# Side-chain changes in a minibinder against a Spiroplasma DJ-1/PfpI protein

The surface covered by the binder lies toward the C-terminal end of a DJ-1/PfpI domain-containing protein from Spiroplasma, and takes in helices, strands and loops. The binder is a helical chain of 69 residues. All structures and effects described here are computed, and none has been checked by experiment.

Target sequence: MKFALFLAPGFEEGEAIITTDVLRRGGEHVELISITNDLEVKSVHDVTIKADKLLADVKYEQYIGYILPGGRVGVENLMKSEIVKDWLIRANQEEKTIAAVCAAPQILGHLGILDNREATSYPGCTSGMEKAIYNDEMAAITDGHIITGASVGSTMNFALAIADKILGAEKVLALQNELVIRD

Starting binder: GERERTRAKLEQALARFAELAGDPDFSPLQRKPMIKYIFRLLRSLGDREGERRFRAYAERVSPAVIARL

Computed backbone of the complex, before any changes:
């Protein structure tokens, strides 16, 4: 079971890396996919991450789900990719897991994927989400195969919501204990 | 105003919780934050009777979650 986490120039590095850490710790194969022609992708805070693959070198059929980190510039760059948008539309039609955090839920909103679905996002980042059932207080929301999260501060909740969808409650409980999550 | 907006949020959250209550995939991890959010809204409104009613309802749906709150 393999997930694609898309990296675009300007991505939010905390959201990408915490989500990857949690899911890989839980035993999920998460691939970091650069949407550019370069495996090295610079984050919004000037952290350079080497992706696992280029988008041009992978196929939709290899993945069971898709993860979109935020970062305003990163989200703008993801929106420019016709391939990413096409894959998200297909994934939604096939009810594959789609998860987006921070500004990235706006991508799903613009594609109509959040219509009549409960969703959250970074405060004020609601473009294209006019038909969503918006929640501005929860850290992460699961509605069917769609998971949305608020921001970098909510990324643990967001990542655990993805893990819960994929691994089931027993394994997620073990994962929470391993992560040393305290109230 | 803010109080009316809080009521709208509460109505939305209660409707969503009720919809999911019969879903076998409505996991404890998804339940806990929704339950905490609904309590926060009820307390913000000062709705003590609503809080008691919701606690009883949530206890039927998620007794383990309620026991840890």

Each round makes one change to the running best, initially the starting binder, which has no reliable modelled placement on the target. Residues belong to the binder unless assigned to the target.

## 1. Pro28His

Pro28, in helix 2, has no contacts that can be trusted. Predicted affinity is lower with histidine, and the change is dropped. The variant also lacks a dependable pose, so the comparison is uncertain.

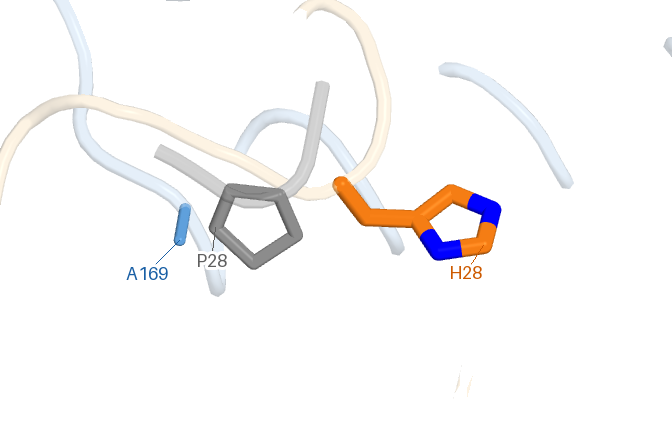
Pro28His near target Ala169, with the old side chain gray, the new one orange and target residues blue. These views use one predicted model apiece and draw its polar contacts as dashes; the discussion ignores those that don't recur across predictions.

## 2. Tyr37Phe

This change removes the hydroxyl from Tyr37 in helix 2, whose partners are unknown. It is expected to reduce affinity. Neither version docks convincingly, leaving the cause open.

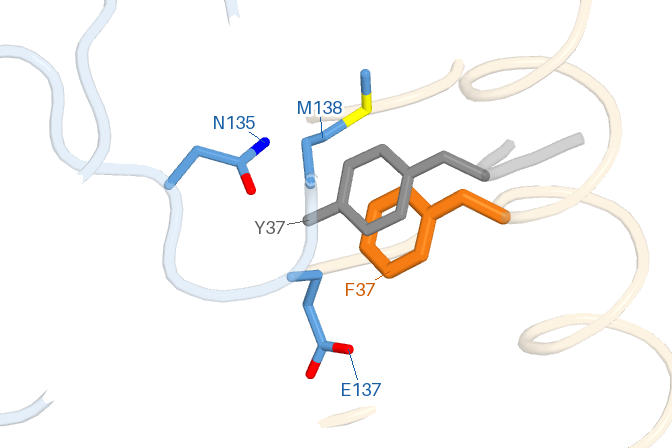
Tyr37Phe with target Asn135, Glu137 and Met138.

## 3. Arg16Thr

Arg16 is a long, positive residue in helix 1, with no established contacts. Threonine gives lower predicted affinity. The placement remains doubtful, so no particular interaction can be blamed.

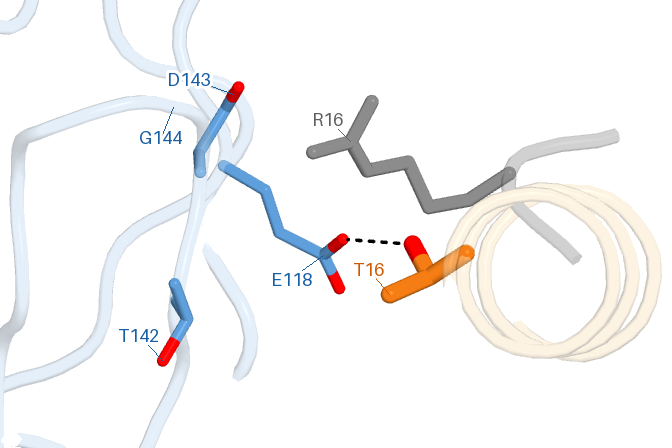
Arg16Thr with target Glu118, Thr142 and Asp143.

## 4. Lys9Ile

A branched hydrocarbon replaces the charged Lys9 of helix 1, which likewise has no assignable partner. Predicted affinity is lower, and lysine stays. Both poses are too uncertain to explain the difference.

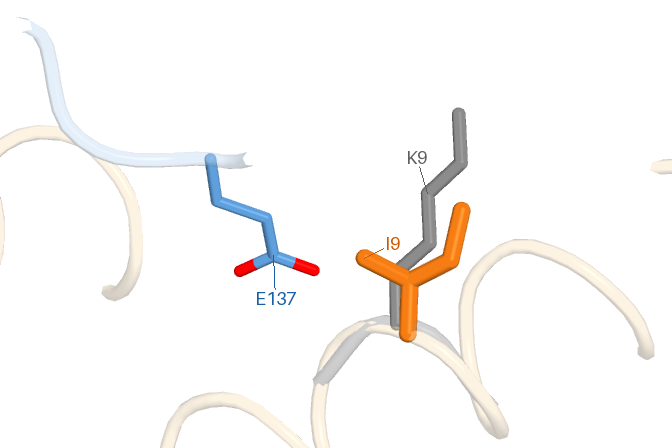
Lys9Ile near target Glu137, with the old binder laid onto the new pose.

## 5. Leu29Phe

Leu29 sits early in helix 2, with no dependable contacts. Predicted affinity is much higher with phenylalanine, and this variant becomes the running best. The binder now takes a defined position, with the ring against target Leu160, Ala161, Asp164, Val172 and Gln176. A broad, nonpolar side chain probably covers this largely hydrophobic helical patch well enough to anchor the complex.

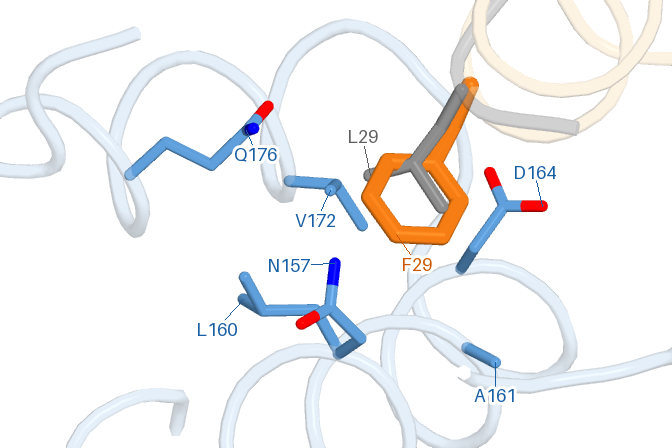
Leu29Phe with target Leu160, Ala161, Asp164, Val172 and Gln176.

## 6. Gln12Arg

Gln12, in helix 1, rests on target Ile133 and hydrogen-bonds to the backbone of target Tyr134. Arginine is expected to reduce affinity and is not kept. It retains the packing but loses the hydrogen bond. The contacts of Lys9, Arg16 and Met34 with target Glu137, Glu118 and Met138, respectively, also disappear, suggesting that the longer side chain unsettles the surrounding interface.

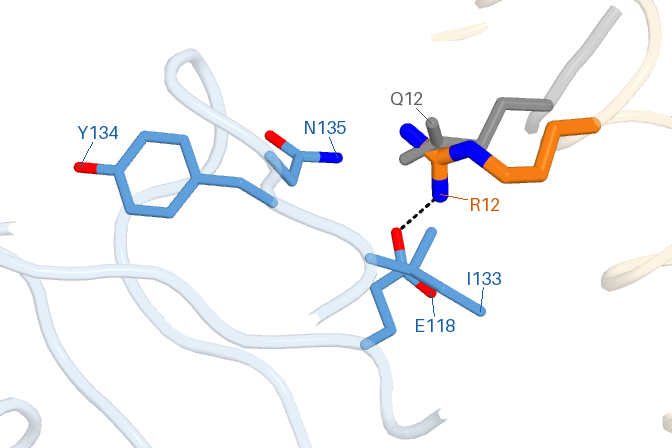
Gln12Arg with target Glu118, Ile133 and Tyr134.

## 7. Ser27Leu

Ser27, in the loop before helix 2, hydrogen-bonds to target Asp164. With leucine, predicted affinity is far lower, and the binder no longer docks reliably. Leucine has no hydroxyl to offer the carboxylate and probably crowds it. Serine may also cap the start of the helix.

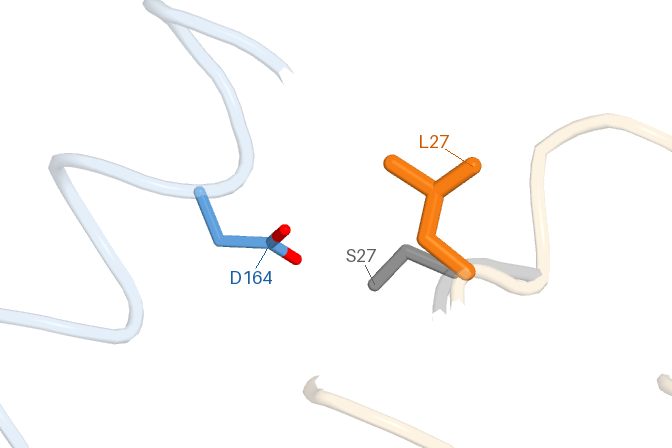
Ser27Leu near target Asp164, with the variant laid onto the earlier design's pose.

## 8. Tyr37Phe

The change from round 2 is now made with Phe29 present, where Tyr37 lies against target Glu137 and Met138. Predicted affinity is again lower. Phenylalanine keeps both contacts and adds target Asn135, but Gln12 loses its hydrogen bond and Met34 leaves target Met138. The hydroxyl may suit this partly polar surface, although the contacts show no direct role for it here.

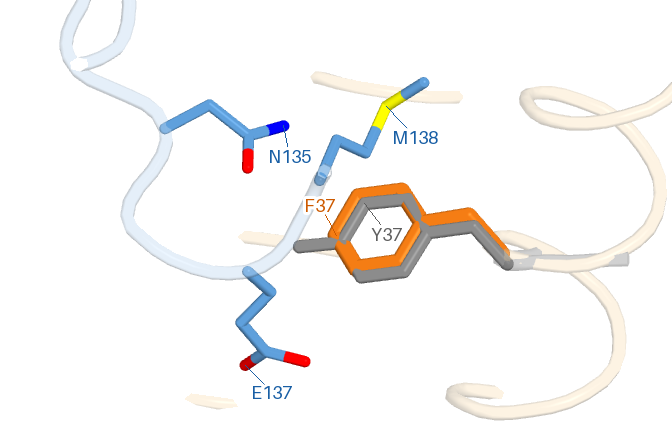
Tyr37Phe beside target Asn135, Glu137 and Met138.

## 9. Arg16Asn

Arg16 forms salt bridges with target Glu118 and Asp143, and a hydrogen bond to the backbone of target Thr142. Asparagine is expected to reduce affinity sharply. The pose becomes unreliable, probably because a short, neutral side chain, like threonine earlier, lacks the reach and charge to span two acids.

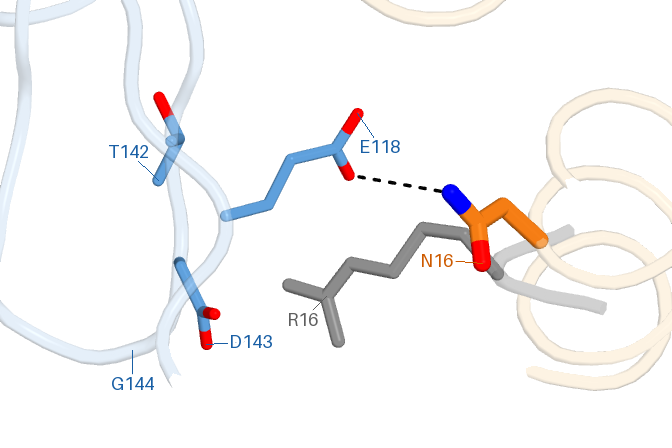
Arg16Asn with target Glu118, Thr142 and Asp143.

## 10. Phe29His

Phe29 covers the target patch around Leu160, Ala161 and Val172. Predicted affinity is much lower with histidine, and no trustworthy pose remains. A ring alone seems insufficient: imidazole is smaller and more polar, and costs more to bury.

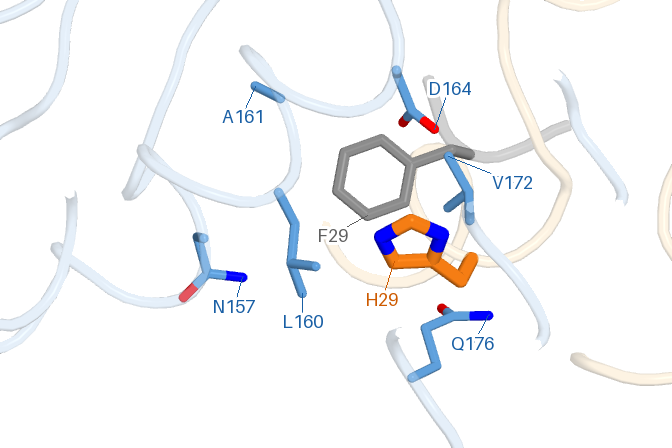
Phe29His with target Leu160, Ala161, Asp164 and Val172.

## 11. Pro28Leu

Pro28 now sits against target Ala169. Leucine lowers predicted affinity, so proline stays. The new side chain makes no lasting contact, Phe29 loses target Gln176, and Gln30 trades a hydrogen bond to the backbone of target Thr142 for packing on that residue. Proline's compact, rigid ring may position the start of helix 2 better than leucine or histidine.

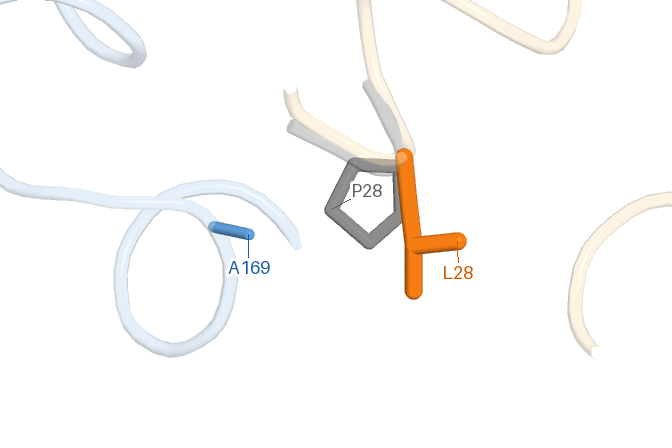
Pro28Leu near target Ala169.

## 12. Pro33Asn

Pro33, farther into helix 2, packs against target Met138. Asparagine is expected to enhance affinity and joins the running best. It hydrogen-bonds to target Asn157, which Phe29 now also touches. Gln30 gains packing on target Thr142, and Arg40 bonds to the backbone of target Glu137, while Gln12 loses both its contacts and Arg16 its bridge to target Asp143. Proline cannot donate a backbone hydrogen bond, so its removal may let the helix sit more comfortably.

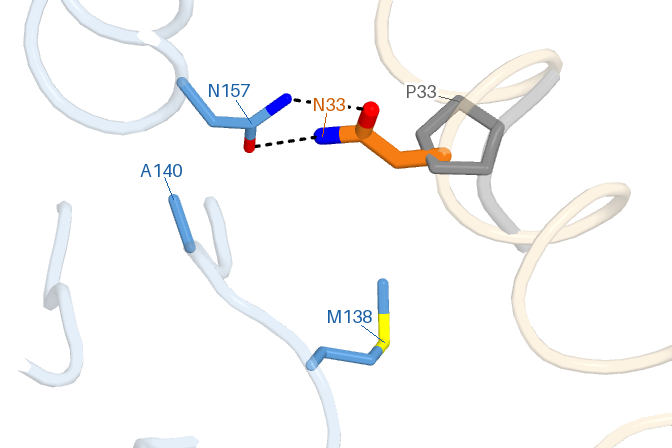
Pro33Asn with target Met138, Ala140 and Asn157.

## 13. Ile66Met

Ile66, in helix 4, has no persistent contact with the target. Predicted affinity is essentially unchanged with methionine, and isoleucine is retained. The new side chain also stays clear of the interface, which probably explains the indifference.

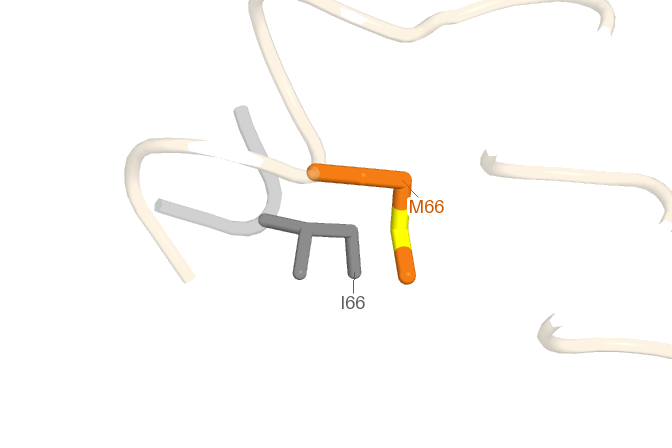
Ile66Met, with no target residue close enough to be drawn.

## 14. Asn33Ser

Asn33 hydrogen-bonds to target Asn157. Serine leaves predicted affinity about level, and the running best keeps asparagine. Serine only grazes target Met138, and neither it nor Phe29 reaches target Asn157. The hydrogen bond thus appears dispensable, suggesting that round 12 owes more to removing proline.

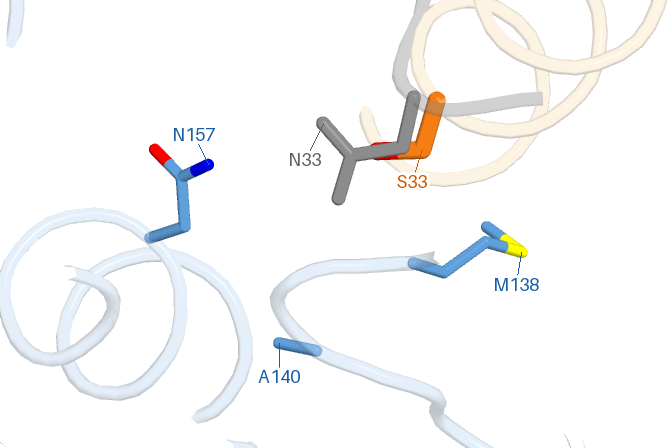
Asn33Ser with target Met138, Ala140 and Asn157.

## 15. Leu41Asn

Leu41, in helix 2, only brushes target Glu137. Predicted affinity is lower with asparagine, which is discarded. The marginal contact persists, so the interface offers no explanation. Leucine may simply support the binder's helical fold better.

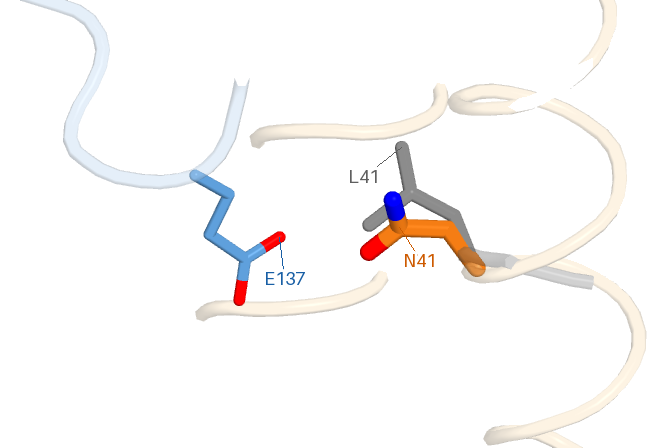
Leu41Asn near target Glu137.

## 16. Phe29Leu

Phe29 contacts target Asn157, Leu160, Ala161, Asp164 and Val172. Restoring the original leucine is expected to reduce affinity, so phenylalanine stays. A pose survives this time, but leucine reaches only target Leu160 and Asp164, and Asn33 loses its hydrogen bond. Leucine appears suitably nonpolar but too small to cover the patch.

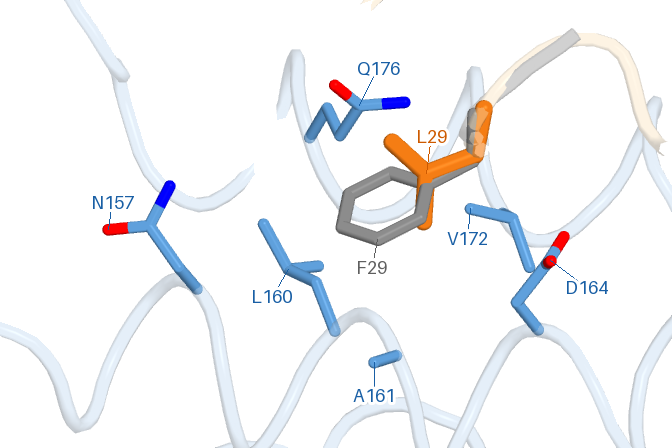
Phe29Leu with target Asn157, Leu160, Ala161, Asp164 and Val172.

## 17. Met34Arg

Met34, in helix 2, makes only glancing contact with target Met138. Predicted affinity is higher with arginine, and the change is carried forward. Arg34 forms a salt bridge with target Glu118, and Arg16 regains its bridge to target Asp143. A second long, positive side chain probably complements this acidic region better than a loosely packed methionine.

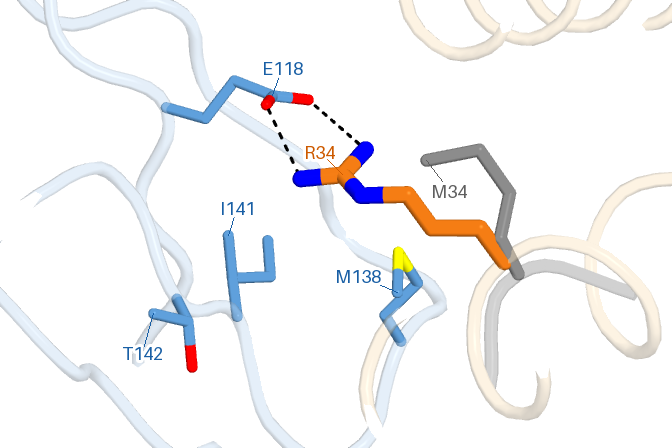
Met34Arg with target Glu118, Met138, Ile141 and Thr142.

## What the predictions favor

The best design overall is Leu29Phe + Pro33Asn + Met34Arg, with much higher predicted affinity than the start and a confidently modelled interface.

Final binder: GERERTRAKLEQALARFAELAGDPDFSPFQRKNRIKYIFRLLRSLGDREGERRFRAYAERVSPAVIARL

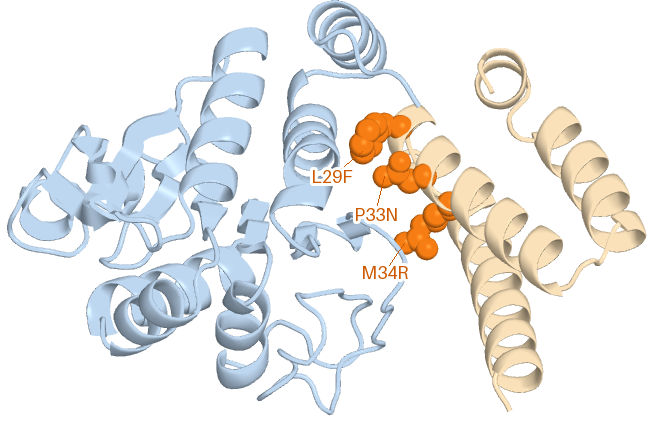
The whole final complex, with the target pale blue, the binder pale orange and side chains that differ from the start as orange spheres.

The predictions favor a large, nonpolar ring at position 29, against target Leu160, Ala161, Asp164 and Val172. Beside it, they favor Ser27 hydrogen-bonded to target Asp164 and a compact Pro28 on target Ala169.

Much of the remaining surface is acidic and suits long, positive side chains. Arg16 pairs with target Glu118 and Asp143, and Arg34 with target Glu118. Lys9 bridges to target Asp136 and Glu137, Arg40 to target Glu137, and Lys36 to target Asp183, although positions 36 and 40 are never varied. Tyrosine is preferred at 37, where in the final model it packs on target Glu137 and Met138 and hydrogen-bonds to target Asn135. Position 33 accepts either of the small polar residues tried.

The models disfavor a smaller or more polar residue at 29, leucine at 27, bulkier residues at 28, short neutral residues at 16, proline at 33, phenylalanine at 37 and asparagine at 41. Positive charge appears useful where it meets an acid: arginine at 12 finds no such partner and lowers predicted affinity.